The target is a heat-shock protein from Thermaceae, possibly a single domain of it.

Target sequence: MLEPLDRLETLRKLRELQRRLAELTYQLTGEEVAAWAPPVDVLEEEEAYVLLVDVPGVRPEDLELLEEGSVLTLAGVRHPLPGTYLQEERPYGVFRRTLHLPGPVEEGSAKATLRNGVLEIRLKKAPAKALPL

Starting nanobody, numbered sequentially along the chain: QVQLVESGGGSVQAGGSLRLSCAASGSTSGINRMGWYRQAPGKQRELVAAINSSKIELYADFVKGRFTISRDNAKNTVYLQMNSLKPEDTAVYYCKAKEKGLWPGPGGESYWGQGTQVTVSS

Predicted structure:
């Protein structure tokens, strides 16, 4: 059984090894392992879909949005404040959330505003494609 | 190595408009996100707007629909149309370009322009 200080040092070493493994995994495969996913609300308006994403403490430069058809992917990283932690409940590190929109959207119509730790994303609805006769 | 050249800054009366341009040159094939930050004297540099290669736009809350970012991918040029300018918009505006980093993460190299002054008089 480790002494309290030895246990804390062992946990720090484990976290560093995990970070290095994530870096090597990215270098070898091009994929990062997400550590958390932000909560998302999806609202429907007459002409748009509106997403509200809780990303408190995420800087704009650490945030990426990808749109592929009706799939929207939010990805990025939240950095911990440096320090000695006595309690650590907030998730940090790489995050990802993939969302399937309820219907088609105009390509390239996504507009996002980051306010008070909430990312608001608006996408214009597109008309349903006509069925072939 | 990427170089960013800003243009379009200047002085304007409150309520006026300006259009900023930023052209990227050099090794630009890896650039994903381009955008604008601003810094007033004694304040921290803050995001104004950004746009990625898929033309997804991101705006700071204070913009409130007054500014529009756009991008010409063929020319590696980003534009910021600024309407309804207020004296509090007075700042040095910096172009930023960011390489696509660790996907889906935010990594990669960042490049900054030298800045262009925007001054809005009452």
């Amino acid at each position: 059984m480790l002494e309290p200080l030895d246990r804390l040092e062992t946990l720090r070493k484990l976290r560093e090894l995990q970070r290095r493994l994530a870096e090597l995994t990215y270098q070898l495969t091009g994929e990062e392992v997400a550590a958390w996913a932000p909560p998302v609300d999806v609202l429907e308006e007459e002409e748009a879909y509106v997403l509200l994403v809780d990303v408190p403490g995420v800087r704009p430069e650490d945030l990426e949005l990808l749109e592929e058809g009706s799939v929207l992917t939010l990805a990025g990283v939240r950095h911990p404040l440096p320090g000695t932690y006595l309690q650590e409940e907030r998730p940090y590190g790489v995050f990802r959330r993939t969302l399937h929109l309820p219907g088609p959207v105009e390509e390239g119509s996504a507009k996002a505003t980051l306010r008070n730790g909430v990312l608001e994303i608006r996408l214009k609805k597109a008309p349903a494609k006509a069925l072939p006769l | 190595q990427v170089q960013l050249v800003e243009s379009g800054g200047g002085s304007v009366q409150a309520g006026g408009s300006l259009r900023l341009s930023c052209a990227a040159s050099g090794s630009t094939s890896g650039i994903n996100r381009m955008g604008w930050y601003r810094q007033a004297p004694g304040k921290q540099r803050e995001l104004v707007a950004a746009i990625n290669s898929s033309k997804i736009e991101l705006y700071a809350d204070f913009v409130k629909g007054r500014f529009t970012i756009s991008r010409d991918n063929a020319k590696n040029t980003v534009y910021l149309q600024m309407n309804s300018l207020k004296p509090e918009d007075t700042a040095v505006y910096y172009c930023k370009a960011k390489e696509k980093g660790l996907w889906p993460g935010p990594g990669g190299e960042s490049y900054w322009g030298q800045g262009t002054q925007v001054t809005v008089s009452s």

All structures and binding outcomes here are computed predictions, with no affinity measurements behind them.

## Candidate 1

Q: The starting nanobody is the first template. What does the CDR1 mutation N32K do?

A: It is predicted to bind worse. N32 only brushes target E64, and lysine makes no lasting contact despite its complementary charge. So small a contact change leaves the decline unexplained.

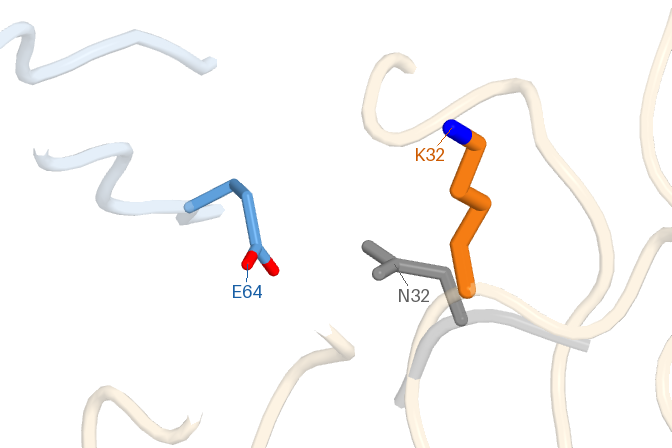
N32K near target E64, with the old side chain gray, the new one orange and target residues blue. The close-ups each come from a single predicted structure, whose polar contacts are dashed; the text counts only contacts that most of the models share.

## Candidate 2

Q: How does L58H in CDR2 fare?

A: It is a far poorer predicted binder. L58 rests against target A112, while the histidine variant cannot be placed reliably. A polar ring probably suits this nonpolar spot badly.

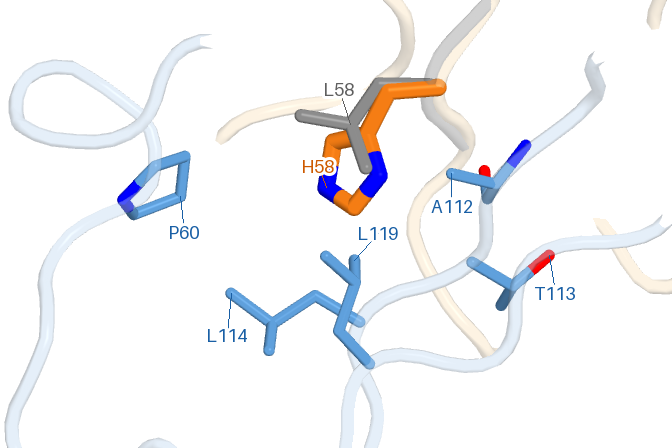
L58H laid onto the template's pose, with target P60, A112, T113, L114 and L119.

## Candidate 3

Q: What follows from R33D in CDR1?

A: The predicted effect is negative. R33 hydrogen-bonds to the backbone of target P60 and L63. Aspartate, shorter and unable to donate such bonds, loses that hold, and new packing of binder L58 on P60 apparently cannot compensate.

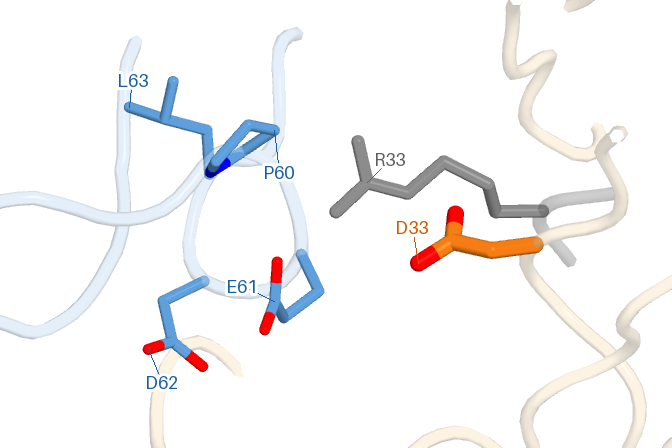
R33D beside target P60, E61, D62 and L63.

## Candidate 4

Q: What happens when Y59M in CDR2 joins L102V and G105L in CDR3?

A: Predicted binding is about unchanged. M59 keeps the backbone pairing with target A112 but drops that with L114. V102 gives up the packing on target Y26, and L105 grazes Y26 and E32 where glycine grazed G76. These changes may be minor or may offset one another.

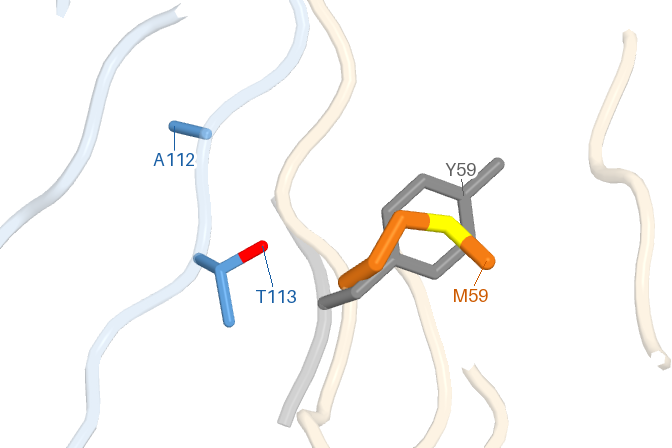
Y59M beside target A112 and T113.

## Candidate 5

Q: Does I56Q in CDR2 matter?

A: It is predicted to be harmless. I56 lies against target L65, L66, E67 and A110. Glutamine still packs on L65 and A110 and hydrogen-bonds to E67 and the L65 backbone, while binder N52 loses its own bond to L65. The trade seems even, so the template stays.

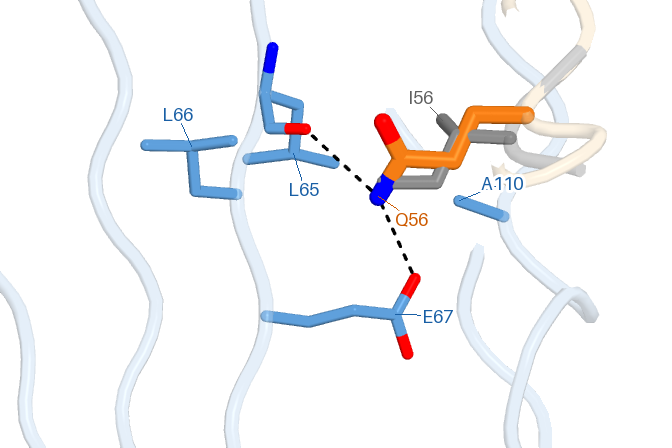
I56Q among target L65, L66, E67 and A110.

## Candidate 6

Q: What about E57F and Y59L in CDR2, with K96R in CDR3?

A: This candidate is expected to be a much weaker binder. In the template, E57 and Y59 pair backbone to backbone along target A110, A112 and L114, and K96 skims target E61. The variant has no dependable pose. Disturbed strand pairing is plausible, but no single mutation can be blamed.

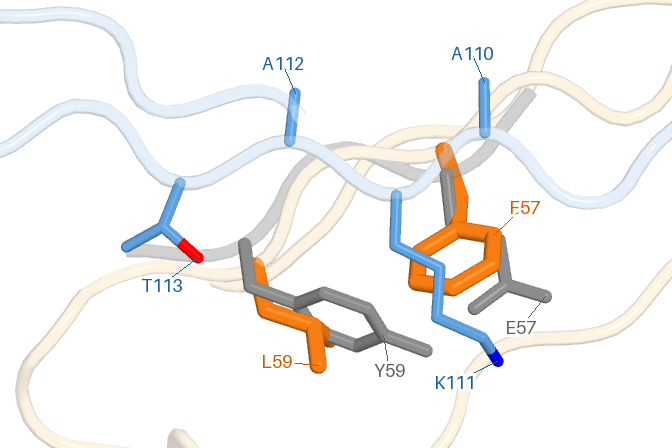
E57F and Y59L laid onto the template's pose, with target A110, K111, A112 and T113.

## Candidate 7

Q: How does L58I in CDR2 fare alongside G101H and P106R in CDR3?

A: The combination is predicted to be harmful. I58 still packs on target A112, and H101 loses glycine's faint touch on Y26. R106 trades proline's contact with target V77 for salt bridges to E23 and E32 and packing on Y26 and E32. Binder W103 gains packing too, so the contacts do not explain the result.

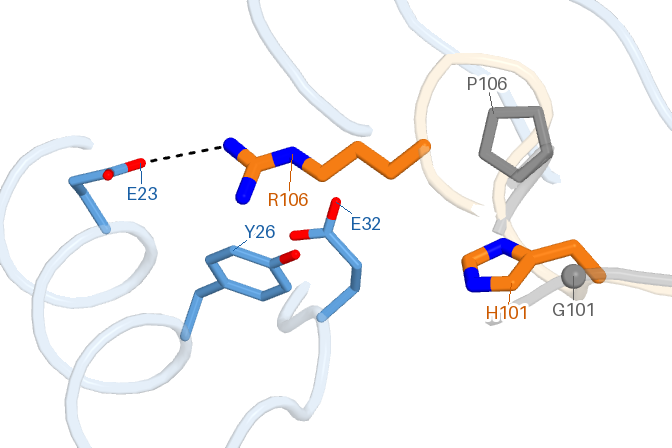
P106R and G101H near target E23, Y26 and E32, with the old binder laid onto the new pose.

## Candidate 8

Q: What is the effect of L102T in CDR3?

A: The predicted effect is neutral. The smaller threonine scarcely reaches target Y26, where leucine packs, and binder K64 comes near the like-charged target R115. Leucine's contact appears dispensable here.

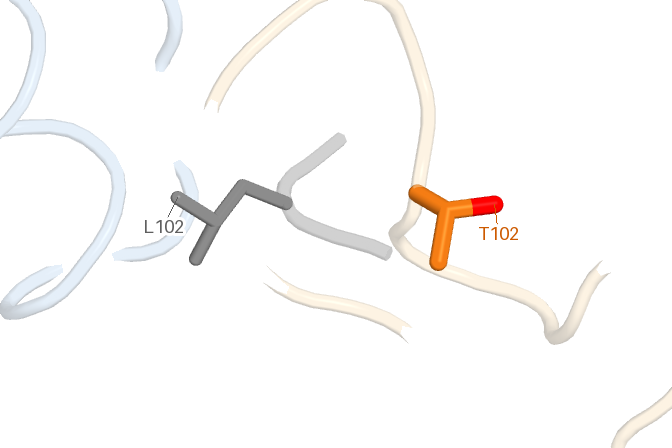
L102T with the old binder laid onto the new pose and no target residue close enough to draw.

## Candidate 9

Q: What comes of Y59F in CDR2 with P106L and G107R in CDR3?

A: This is a better predicted binder and becomes the template. F59 keeps the backbone pairing with target A112, though not L114. L106 leaves target V77 to pack on E32, G76 and V94. Where glycine had no stable contact, R107 forms salt bridges with target E23 and E32 and lies against Y26. Binder L102 adds packing on G30, and W103 on T73 and R96.

Charge pairing plus broader packing may explain the gain, but no mutation is isolated, and candidate 7 makes the same salt bridges without an overall benefit.

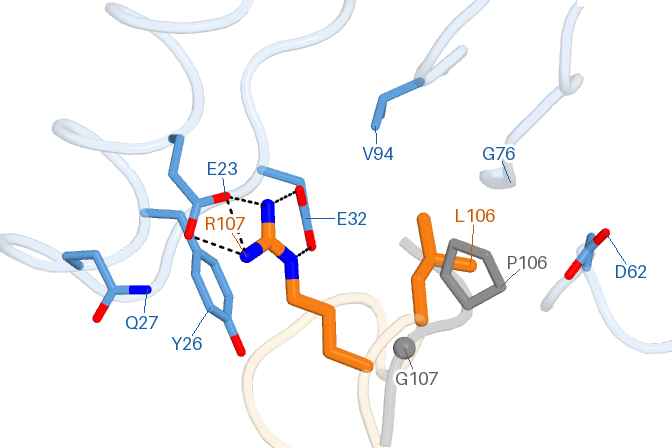
P106L and G107R with target E23, Y26, Q27, E32, D62, G76 and V94.

## Candidate 10

Q: How do I56F and L58I in CDR2 work with R107H in CDR3?

A: They are predicted to bind far worse. F56 shifts from target L66 and E67 toward E64 and A112, and I58 adds P60 and L119. H107 has hydrogen bonds to target E23 and E32 in place of salt bridges. Despite some gains elsewhere, binder N52 loses its bond to L65, and L102 its packing. Lost charge pairing or crowding in CDR2 could be responsible.

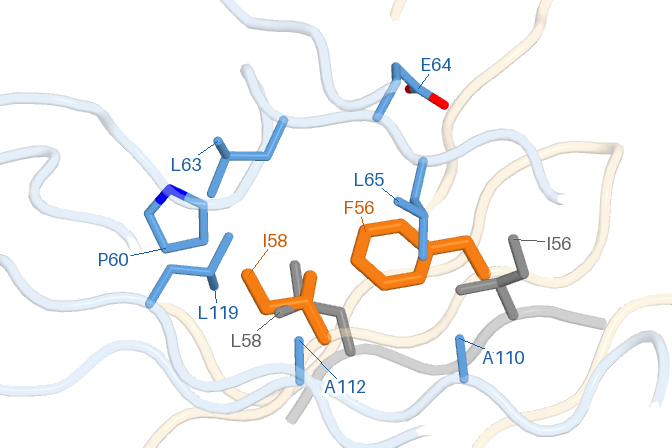
I56F and L58I with target P60, L63, E64, L65, A110, A112 and L119.

## Candidate 11

Q: What does F59W in CDR2 do?

A: It is predicted to be helpful and is carried into the template. Tryptophan keeps the backbone pairing with target A112 and restores that with L114. The larger ring may steady the strand, although candidates 4 and 9 suggest the L114 bond is not essential.

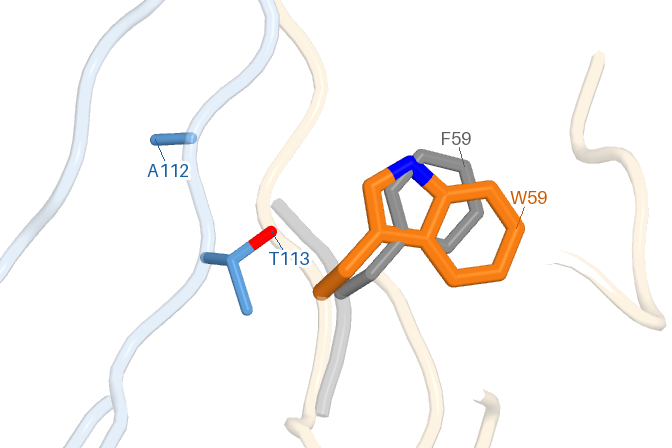
F59W beside target A112 and T113.

## Candidate 12

Q: And I56L in CDR2?

A: Predicted binding stays much the same, and I56 is retained. Leucine packs on target L65 and A110 but lets go of L66 and E67. As with glutamine, keeping L65 and A110 seems sufficient for a side chain of this size.

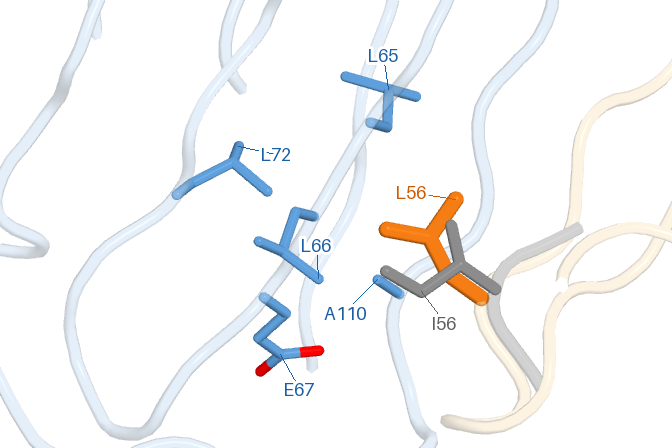
I56L with target L65, L66, E67, L72 and A110.

## Candidate 13

Q: What results from E57Y in CDR2?

A: The predicted effect is strongly negative. Tyrosine keeps the backbone pairing with target A110 and A112 and the packing on K111, but binder W59 loses its bond to L114. That alone hardly explains so large a drop. Glutamate's charge may suit K111, or a ring may fit poorly, consistent with E57F in candidate 6.

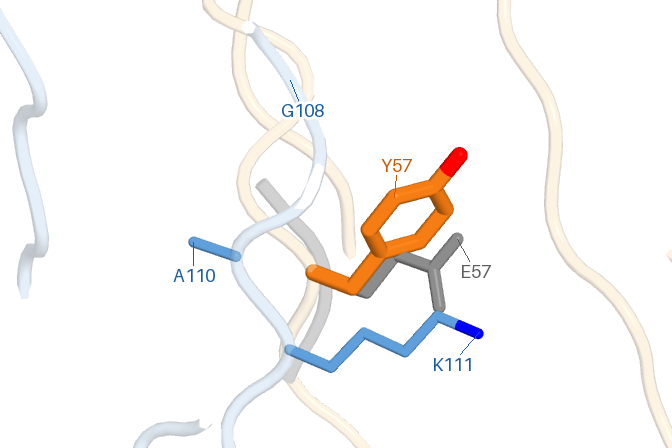
E57Y near target G108, A110 and K111.

## Candidate 14

Q: How does P104T in CDR3 compare with the template?

A: It is predicted to bind about equally well and is not adopted. Proline packs on target E32 and A75, whereas threonine only grazes E32, and binder W103 loses L66 and T73. This part of the loop seems tolerant.

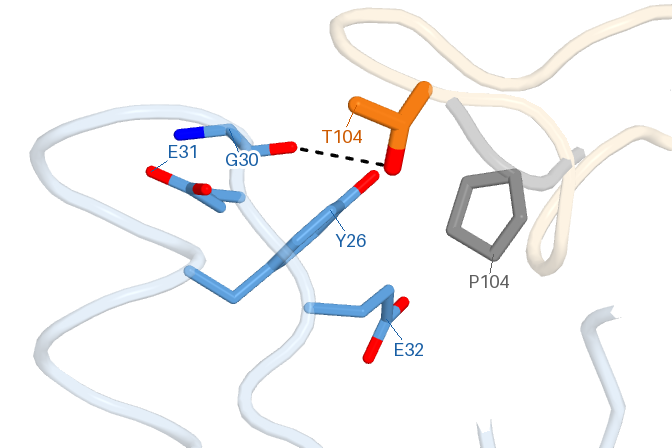
P104T near target Y26, G30, E31 and E32, with the old binder laid onto the new pose.

## Candidate 15

Q: What does N52W in CDR2 change?

A: The candidate is expected to be a stronger binder, and it becomes the template. N52 hydrogen-bonds to target E64 and the L65 backbone. Tryptophan keeps a bond to E64 and swaps the one to L65 for packing on both residues. Binder K98 gains a salt bridge to E64 as N32 loses its bond there. The indole probably helps by covering surface while still donating a hydrogen bond.

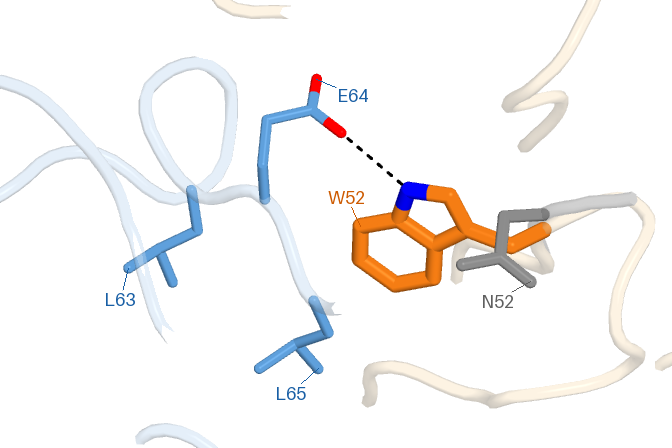
N52W against target L63, E64 and L65.

## Candidate 16

Q: What happens with R33S in CDR1, S54T in CDR2 and R107V in CDR3?

A: The result is a poorer predicted binder. S33 loses the bonds to the target's P60 and L63 backbone, and T54, like serine, makes only glancing contact. V107 abandons target E23, Y26 and E32, and binder L102 and P104 lose packing. New hydrogen bonds elsewhere apparently cannot replace the arginines, though the mutations' effects cannot be separated.

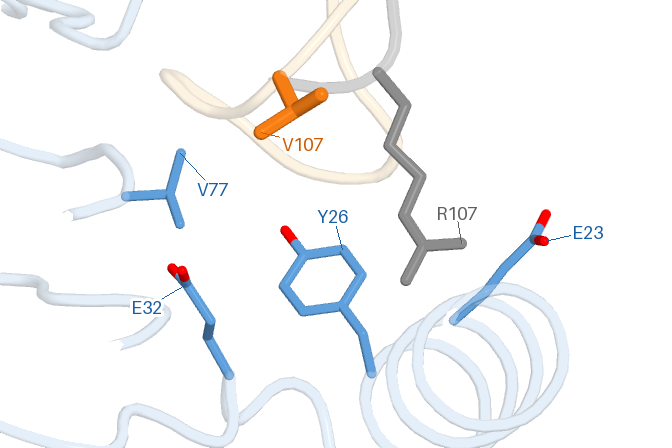
R107V with target E23, Y26, E32 and V77.

## The resulting design

Candidate 15 is the best overall, carrying N52W, Y59W, P106L and G107R. It is predicted to bind far better than the start, with a confidently modelled interface.

Final sequence: QVQLVESGGGSVQAGGSLRLSCAASGSTSGINRMGWYRQAPGKQRELVAAIWSSKIELWADFVKGRFTISRDNAKNTVYLQMNSLKPEDTAVYYCKAKEKGLWPGLRGESYWGQGTQVTVSS

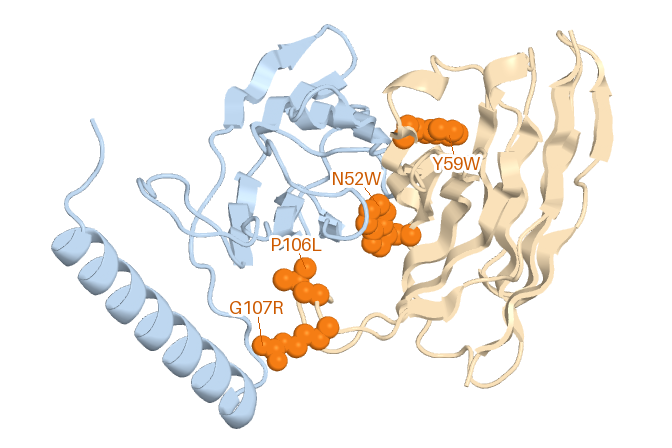
The final complex, with the target pale blue, the binder pale orange and side chains that differ from the start as orange spheres.

The predictions favor a CDR2 that pairs with the target's A110 to L114 stretch, using glutamate at binder position 57, leucine at 58 and tryptophan at 59. They also favor tryptophan at 52 against target E64 and L65, and arginine at 33 reaching the backbone of P60 and L63. In CDR3, the preferred pairing, selected as part of a combination, is leucine at 106 on target G76 and V94 with arginine at 107 facing the acidic E23 and E32.

Binder position 56 tolerates isoleucine, leucine or glutamine, and 102 and 104 each accept threonine. The predictions argue against an aromatic ring at 57, histidine at 58, lysine at 32 and aspartate at 33 and, less certainly, against replacing R107.